Designing a minibinder against a bacterial NadR/Ttd14 AAA domain

A glycine-rich loop is an awkward thing to bind: it offers few side chains to grip, and its exposed backbone loses hydrogen bonds to water when covered. The site on this bacterial NadR/Ttd14 AAA domain-containing protein includes such a loop, bordered by charged groups and nonpolar patches. Nothing here has been tested at the bench, so all structures and effects on binding are computed predictions.

The target sequence is: MKQIIKRIVFTGGPGGGKTLGVNPIKRKAKKLGWKVFICRETATDLLNAGFEISDKGICVKTFQEQIVLDQIHKEDMIYNIAKQHKYPKILIIHDRAIMDGMAYLSRKDFIDILKKHKLTITSIRKRYDAIFHLVSAAIGAEASYGSKTNKIRSEDLPKAQIVDEKTKKAWKPHRHIRVIDNSTAFKAKLKRLSDEVITYLKSIPT

The starting binder, a helical protein of 67 residues, is: SVSEFLSKQSKEDQALFYFLMRRAAKTLTSEEAARLFVEEFANDFLFPKPFKEELFEMLLRKMRRNR

Predicted structure:
Amino acid sequence: MKQIIKRIVFTGGPGGGKTLGVNPIKRKAKKLGWKVFICRETATDLLNAGFEISDKGICVKTFQEQIVLDQIHKEDMIYNIAKQHKYPKILIIHDRAIMDGMAYLSRKDFIDILKKHKLTITSIRKRYDAIFHLVSAAIGAEASYGSKTNKIRSEDLPKAQIVDEKTKKAWKPHRHIRVIDNSTAFKAKLKRLSDEVITYLKSIPT
Amino acid sequence: SVSEFLSKQSKEDQALFYFLMRRAAKTLTSEEAARLFVEEFANDFLFPKPFKEELFEMLLRKMRRNR
Repeated sequence: MKQIIKRIVFTGGPGGGKTLGVNPIKRKAKKLGWKVFICRETATDLLNAGFEISDKGICVKTFQEQIVLDQIHKEDMIYNIAKQHKYPKILIIHDRAIMDGMAYLSRKDFIDILKKHKLTITSIRKRYDAIFHLVSAAIGAEASYGSKTNKIRSEDLPKAQIVDEKTKKAWKPHRHIRVIDNSTAFKAKLKRLSDEVITYLKSIPT
Repeated sequence: SVSEFLSKQSKEDQALFYFLMRRAAKTLTSEEAARLFVEEFANDFLFPKPFKEELFEMLLRKMRRNR
């Protein structure tokens, strides 16, 4: 029996709507015959365990390395378990993925972490069939009240805007990336995401 | 507290925090949506778990005022 397994990633900087977008898409994908698994991000779980990013705790690089390691393990575990299910079409939705670590580390530091674990940026990018980047609220969603952001120096940019740009750059070479921007109201943005994902799923040969 | 944690963040991150809370209060219409927003929001700003309930109550209060 041939099984189709697709892995899609929701990514982007803060406030883009990734988590709010997941459940409606899960429901629609199920109606199209997909068994859906969700791979949540791990950063919150690690922080809830009591890790400190401080002089008395661990540095950001160490924290990000543990996120990458935990994410690798969780993604592999979910994939291996999912393929053991007796469903012809399986969809795995990742709420962020390994590549998102590039938004918090220099390219060199991120590659060095990957090399220690026998991974490359290319190999990580190839794991996933489609990438959906939800542009951070820091970019174009400021609502223009005050129009105080007409001129922005790079050192004055909100951290969230920088994270979003770095995340998009990290994923951009992927063959199937879609950018969902802030050109519409937020509810319409989430509908645009849903429509892009469903269009992708309908395009897959069965 | 959320207030104390937030005061330790950059002014830019504080401004984004208030923008996102305002946008959420104006656009979200259900408690389920509010909880989902708070989960993503807390992850994005690395808020510890105890602050999530405080964030949720802050959002619900703002949503009620905007109705």

Each candidate mutates the baseline, the best binder so far. Mutations always refer to the binder, and the partners a binder residue contacts are always the target's.

The first candidate, E12S/N43G, gives a predicted gain. In binder helix 2, Ser12 keeps the glutamate's contact with target Pro158 and adds a hydrogen bond to the Asp156 backbone. In helix 3, Gly43 gives up the asparagine's hydrogen bond to target Thr44 and its contact with Glu41. Removing an acid near target Asp156 may help, though the two effects cannot be separated. This becomes the baseline.

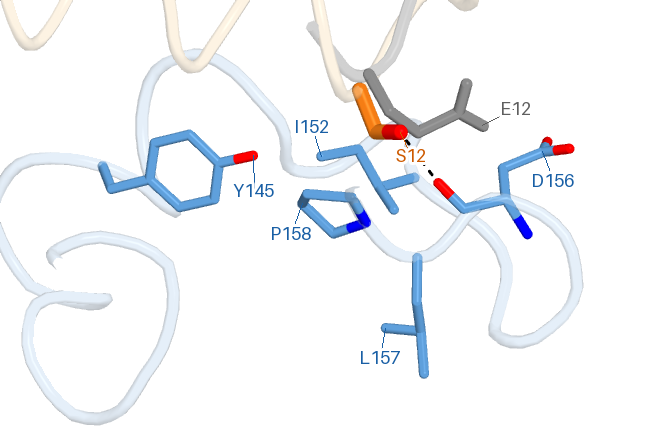
E12S near target Asp156 and Pro158, with the old side chain gray, the new one orange and target residues blue. Here and below, any dashes link polar atoms that lie close in one sampled model; the text counts only contacts that most of the models share.

T27E/A33E/E39Q/A42Q brings another predicted gain, with a shifted pose. Binder Glu27 stays against Phe186, as threonine did, and adds hydrogen bonds to its backbone and to Tyr145. Where alanines made little contact, Glu33 forms a salt bridge with target Lys187 and Gln42 hydrogen bonds to Asn48. Gln39 trades its bonds to Thr44 and Asn48 for contact with Thr19. Longer polar side chains plausibly reach partners that short ones miss, and all four are kept.

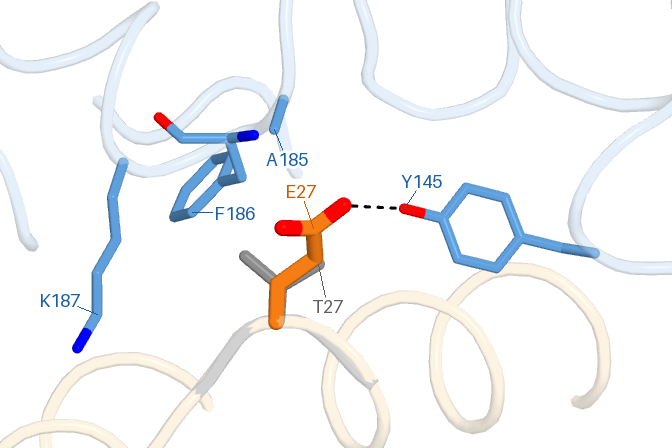
T27E near target Tyr145, Phe186 and Lys187, with the old binder laid onto the new pose.

For E40R/D44R, the result is a large predicted loss. In the baseline, binder Glu40 hydrogen bonds to the backbone from Gly16 through Thr19, and Asp44 to that of Gly15. Both pair with target Lys18, and Asp44 also with Arg96. The candidate cannot be placed reliably, probably because arginines bring positive charge to a pocket suited to anions.

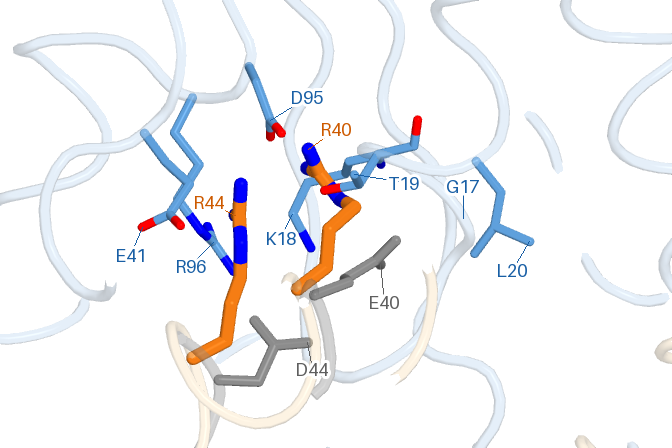
E40R/D44R laid onto the earlier pose, near target Lys18, Thr19 and Arg96.

L16F/R23N/Q39S/E40Y produces a large predicted loss, and the pose moves. Binder Phe16 touches more of the target than leucine did, and Ser39 exchanges contact with Thr19 for a backbone bond to Thr44. However, Asn23 loses arginine's bond to the Ala137 backbone, and Tyr40 merely rests on Thr19. The missing carboxylate is a likely contributor.

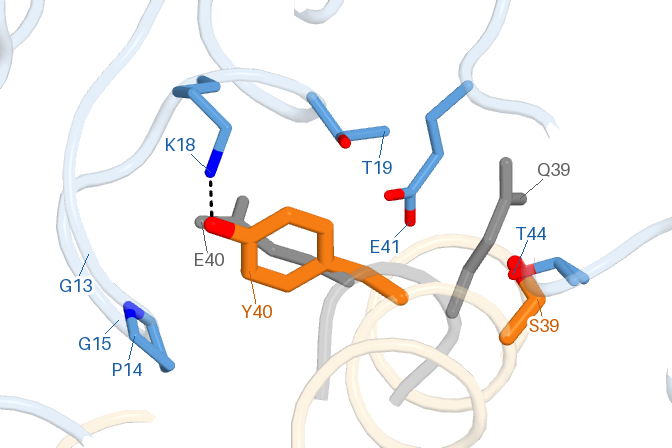
E40Y and Q39S near target Lys18, Thr19 and Thr44.

A large predicted loss follows from F19M/E40W, which has no dependable pose. Binder Phe19 had covered a patch including Ala138, Tyr145 and Ile152, which methionine may fill differently. Tryptophan at 40 is bulky and cannot accept hydrogen bonds from the loop as glutamate does. The baseline stands.

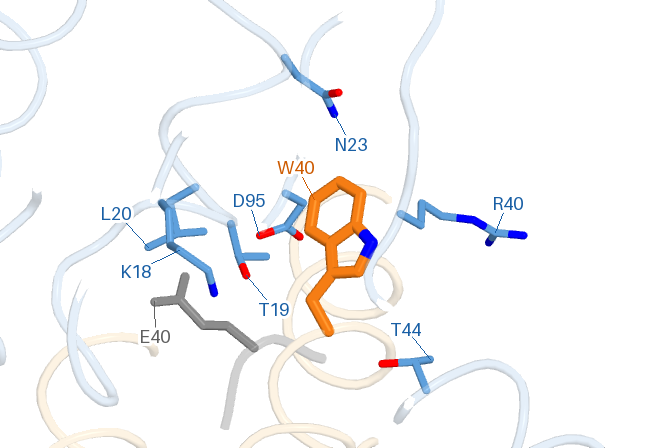
E40W near target Lys18, Thr19 and Leu20.

With L20I/L46Y comes a predicted gain. Binder Ile20 retains contact with Ala137 but leaves Ala138. In the loop after helix 3, Tyr46 keeps leucine's contacts with target Ile53 and Phe63, drops Leu47 and adds a hydrogen bond to Gln64. A ring tipped with a hydroxyl seems well matched to this nonpolar patch with a polar edge. Both mutations carry forward.

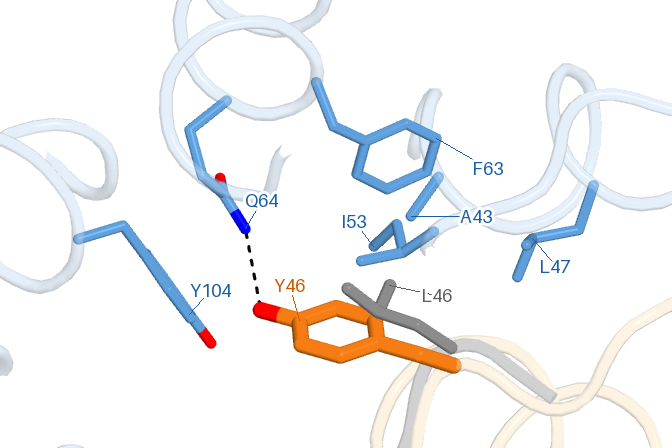
L46Y near target Ile53, Phe63 and Gln64.

F19H/R23S leads to a large predicted loss. Binder His19 keeps phenylalanine's contact with Ala141 but loses Ser144, and Ser23 has no stable partner. Arg23 only grazes Ala137 in this baseline, so these small changes hardly explain the outcome. Farther away, binder Glu27, Gln39 and Gln42 each lose a hydrogen bond.

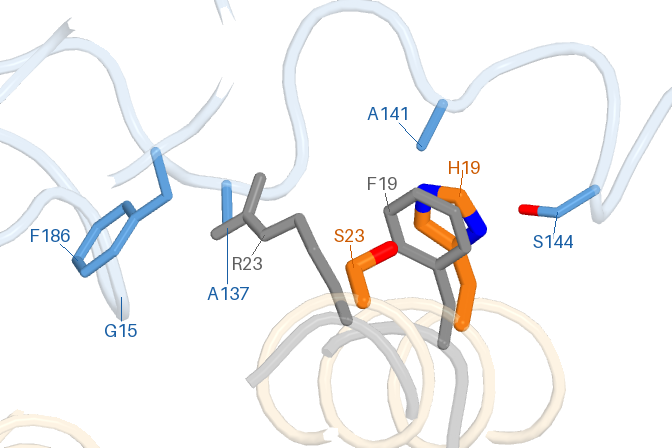
F19H/R23S near target Ala137, Ala141 and Ser144.

L16A/P50R yields a predicted gain. Binder Ala16 still meets Pro158 but gives up Ala138. In helix 4, where proline had no lasting contact, Arg50 forms a salt bridge with target Glu52, and elsewhere binder Asp13 gains one with Lys159. These charge pairs may account for the gain, and this is the new baseline.

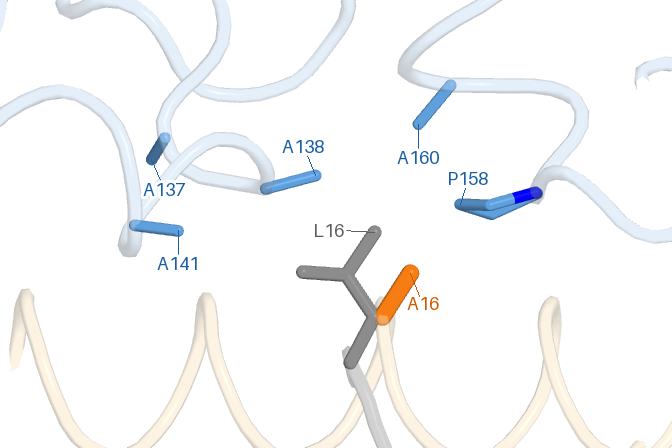
L16A near target Ala138, Pro158 and Ala160.

The combination F19V/F41L/F47I is also a predicted gain. Binder Val19 sits on Ala141, whereas phenylalanine had met Ala137, Ala138 and Gly140. Leu41 and Ile47, like the rings they replace, have little contact with the target. The cause is unclear, though smaller side chains may let neighbors settle: binder Ile20 now reaches Gly15, and Leu28 reaches target Leu20. All three are retained.

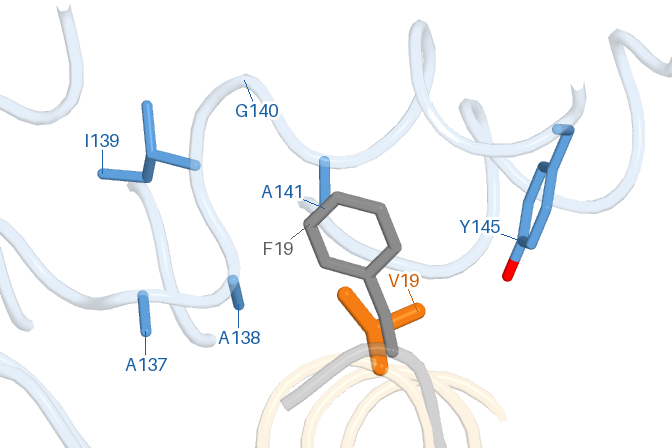
F19V near target Ala137, Ala138, Gly140 and Ala141.

R23L/D44M results in a predicted loss. Binder Leu23 cannot reproduce the bonds that arginine now makes to the Ala137 and Ile139 backbone. Met44 lies against Pro14 and Val163 but forfeits aspartate's two salt bridges and its bond to Gly15. Nonpolar contact appears to be poor compensation.

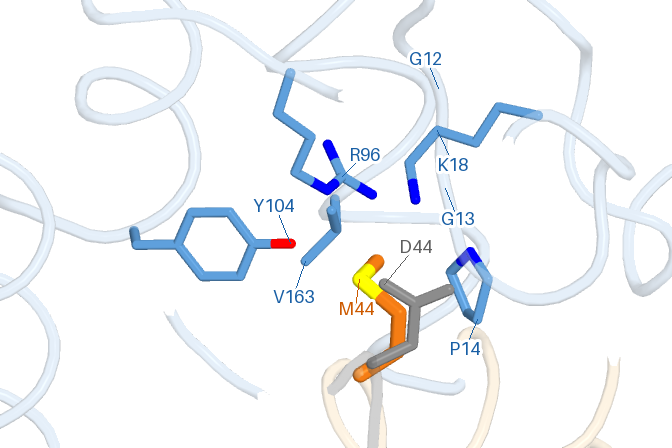
D44M near target Pro14, Lys18, Arg96 and Val163.

F37H/D44L shows a large predicted loss. In helix 3, His37 keeps phenylalanine's contact with Gly15 but loses target Leu20 and Phe186. Binder Leu44 touches Pro14, Lys159 and Ala160, with no charge to offer Lys18 or Arg96. Putting a polar group on the nonpolar patch and a nonpolar group in the charged pocket may be doubly costly.

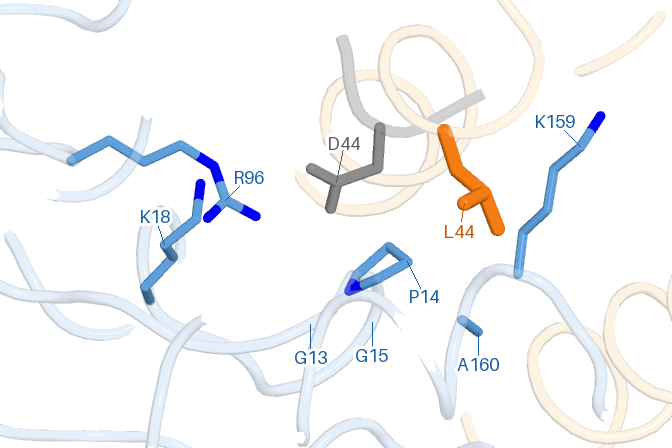
D44L near target Pro14, Lys18, Arg96 and Lys159.

A16V/R23V leaves predicted binding essentially unchanged. Binder Val16 reaches Leu157 and Ala160, where alanine had only glancing contacts, and Val23 swaps arginine's backbone bonds for contact with Phe186. Those bonds therefore seem dispensable, perhaps when new packing offsets them. The baseline is kept.

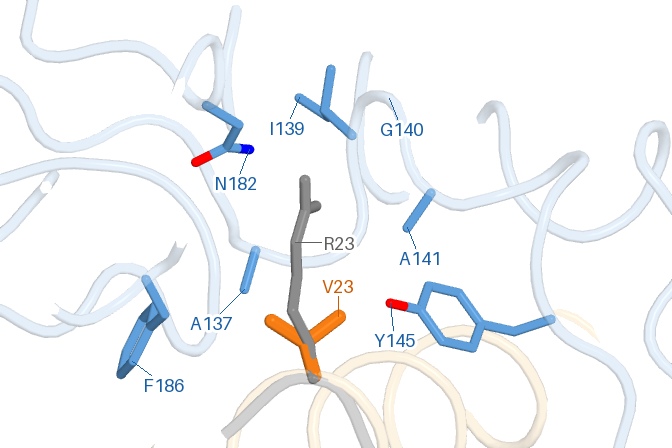
R23V near target Ala137, Ile139 and Phe186.

From E27D/L41Y/D44M comes a large predicted loss. Binder Asp27 preserves glutamate's contacts with Phe186 and Lys187 and adds others, while Tyr41 loses leucine's faint touch on Gly15. Met44 retains only Pro14. The lost salt bridges are again the likeliest cause, although the other mutations may deepen the loss.

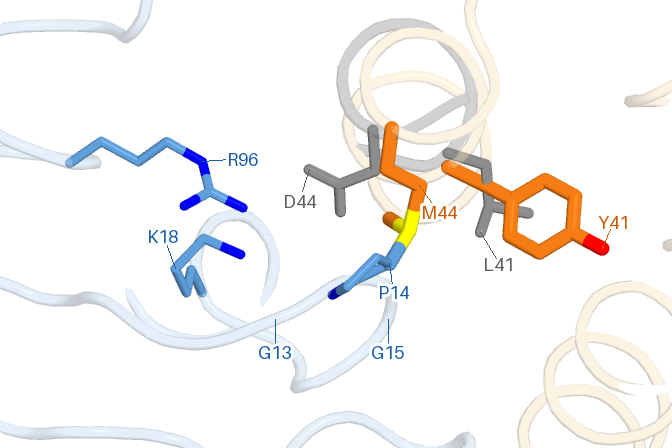
D44M and L41Y near target Pro14, Gly15, Lys18 and Arg96.

K11Y/R23N/E33L incurs a large predicted loss, with no trustworthy pose. Binder Lys11 had no stable partner, but Arg23 bonded to the target backbone and Glu33 paired with Lys187. Asparagine may be too short for the first job, and leucine lacks the charge for the second.

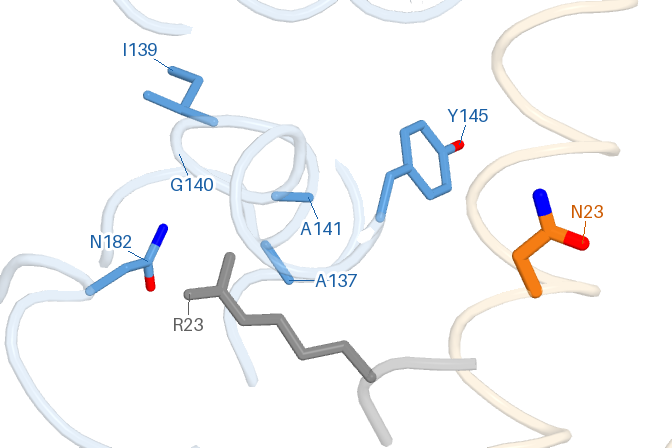
R23N laid onto the earlier pose, near target Ala137 and Ile139.

The outcome for R22K/L28F/F37I/R50M is a predicted loss. Binder Lys22 loses a marginal contact with Tyr145, and Phe28 keeps leucine's partners, target Leu20 and Phe186. Ile37 holds Gly15 and Leu20 but no longer reaches Phe186, and Met50 cannot pair with Glu52. Either of these last two changes could be responsible.

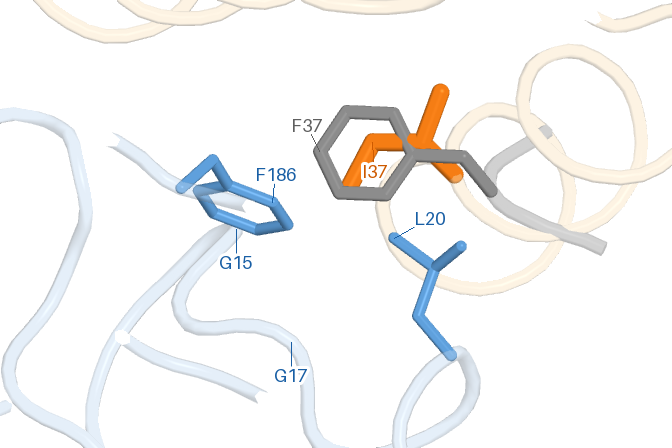
F37I near target Gly15, Leu20 and Phe186.

E40A/Y46T gives a predicted loss. Binder Ala40 only brushes Thr19, losing glutamate's backbone bonds and its salt bridge with Lys18. Thr46 keeps Ile53 and Phe63 but loses tyrosine's contact with Val60 and its bond to Gln64. The loss is milder than in candidates with a bulky residue at 40, so leaving the pocket empty may cost less than crowding it.

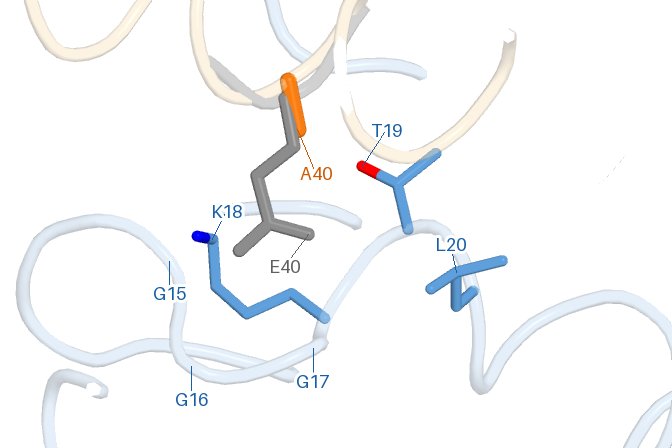
E40A near target Gly16, Gly17, Lys18 and Thr19.

For K11Y/I20R, the predicted loss is large, and no pose is reliable. Binder Ile20 had nestled against Pro14, Gly15, Ala137 and Ala138, a surface probably ill suited to a long, charged arginine. Position 11 had no lasting contact, but both candidates containing K11Y lose their pose, so it may contribute too.

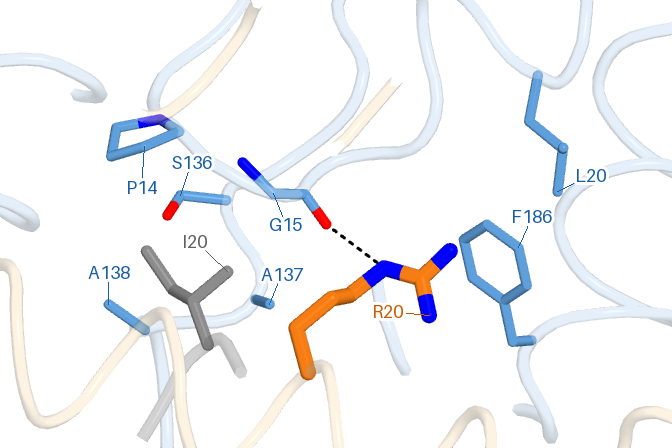
I20R near target Pro14, Gly15, Ala137 and Ala138.

The best design overall is the baseline reached with F19V/F41L/F47I, which also carries E12S/N43G, T27E/A33E/E39Q/A42Q, L20I/L46Y and L16A/P50R. It has a confidently modeled interface and a large predicted gain over the start.

Its sequence is: SVSEFLSKQSKSDQAAFYVIMRRAAKELTSEEEARLFVQELQGDFYIPKRFKEELFEMLLRKMRRNR

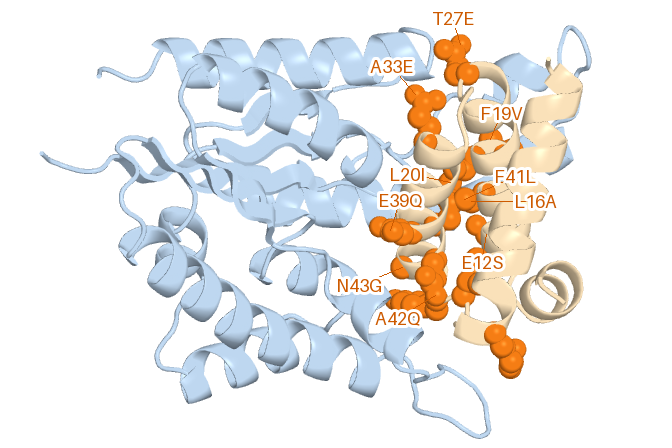
The final complex, with the target pale blue, the binder pale orange and side chains that differ from the start as orange spheres.

Above all, the predictions favor carboxylates at binder positions 40 and 44, facing the target's glycine-rich loop, Lys18 and Arg96, much as a nucleotide's phosphates would. Every candidate replacing either shows a predicted loss, although none tests one mutation alone. Around this core, they favor nonpolar binder residues: Ile20 against Pro14 and Ala137, Leu28 and Phe37 against target Leu20 and Phe186, and Tyr46 against Ile53 and Phe63, with its hydroxyl available to Gln64.

At the rim, the favored designs match charges, pairing binder Asp13 with Lys159, Glu33 with Lys187 and Arg50 with Glu52, and add hydrogen bonds through Ser12, Glu27 and Gln42. Small nonpolar residues suffice at binder positions 16 and 19, and position 23 accepts arginine or, alongside Val16, valine. The predictions argue against basic or nonpolar replacements for the two central acids and, more tentatively, against short polar residues at 23, histidine at 19 or 37, arginine at 20 and tyrosine at 11.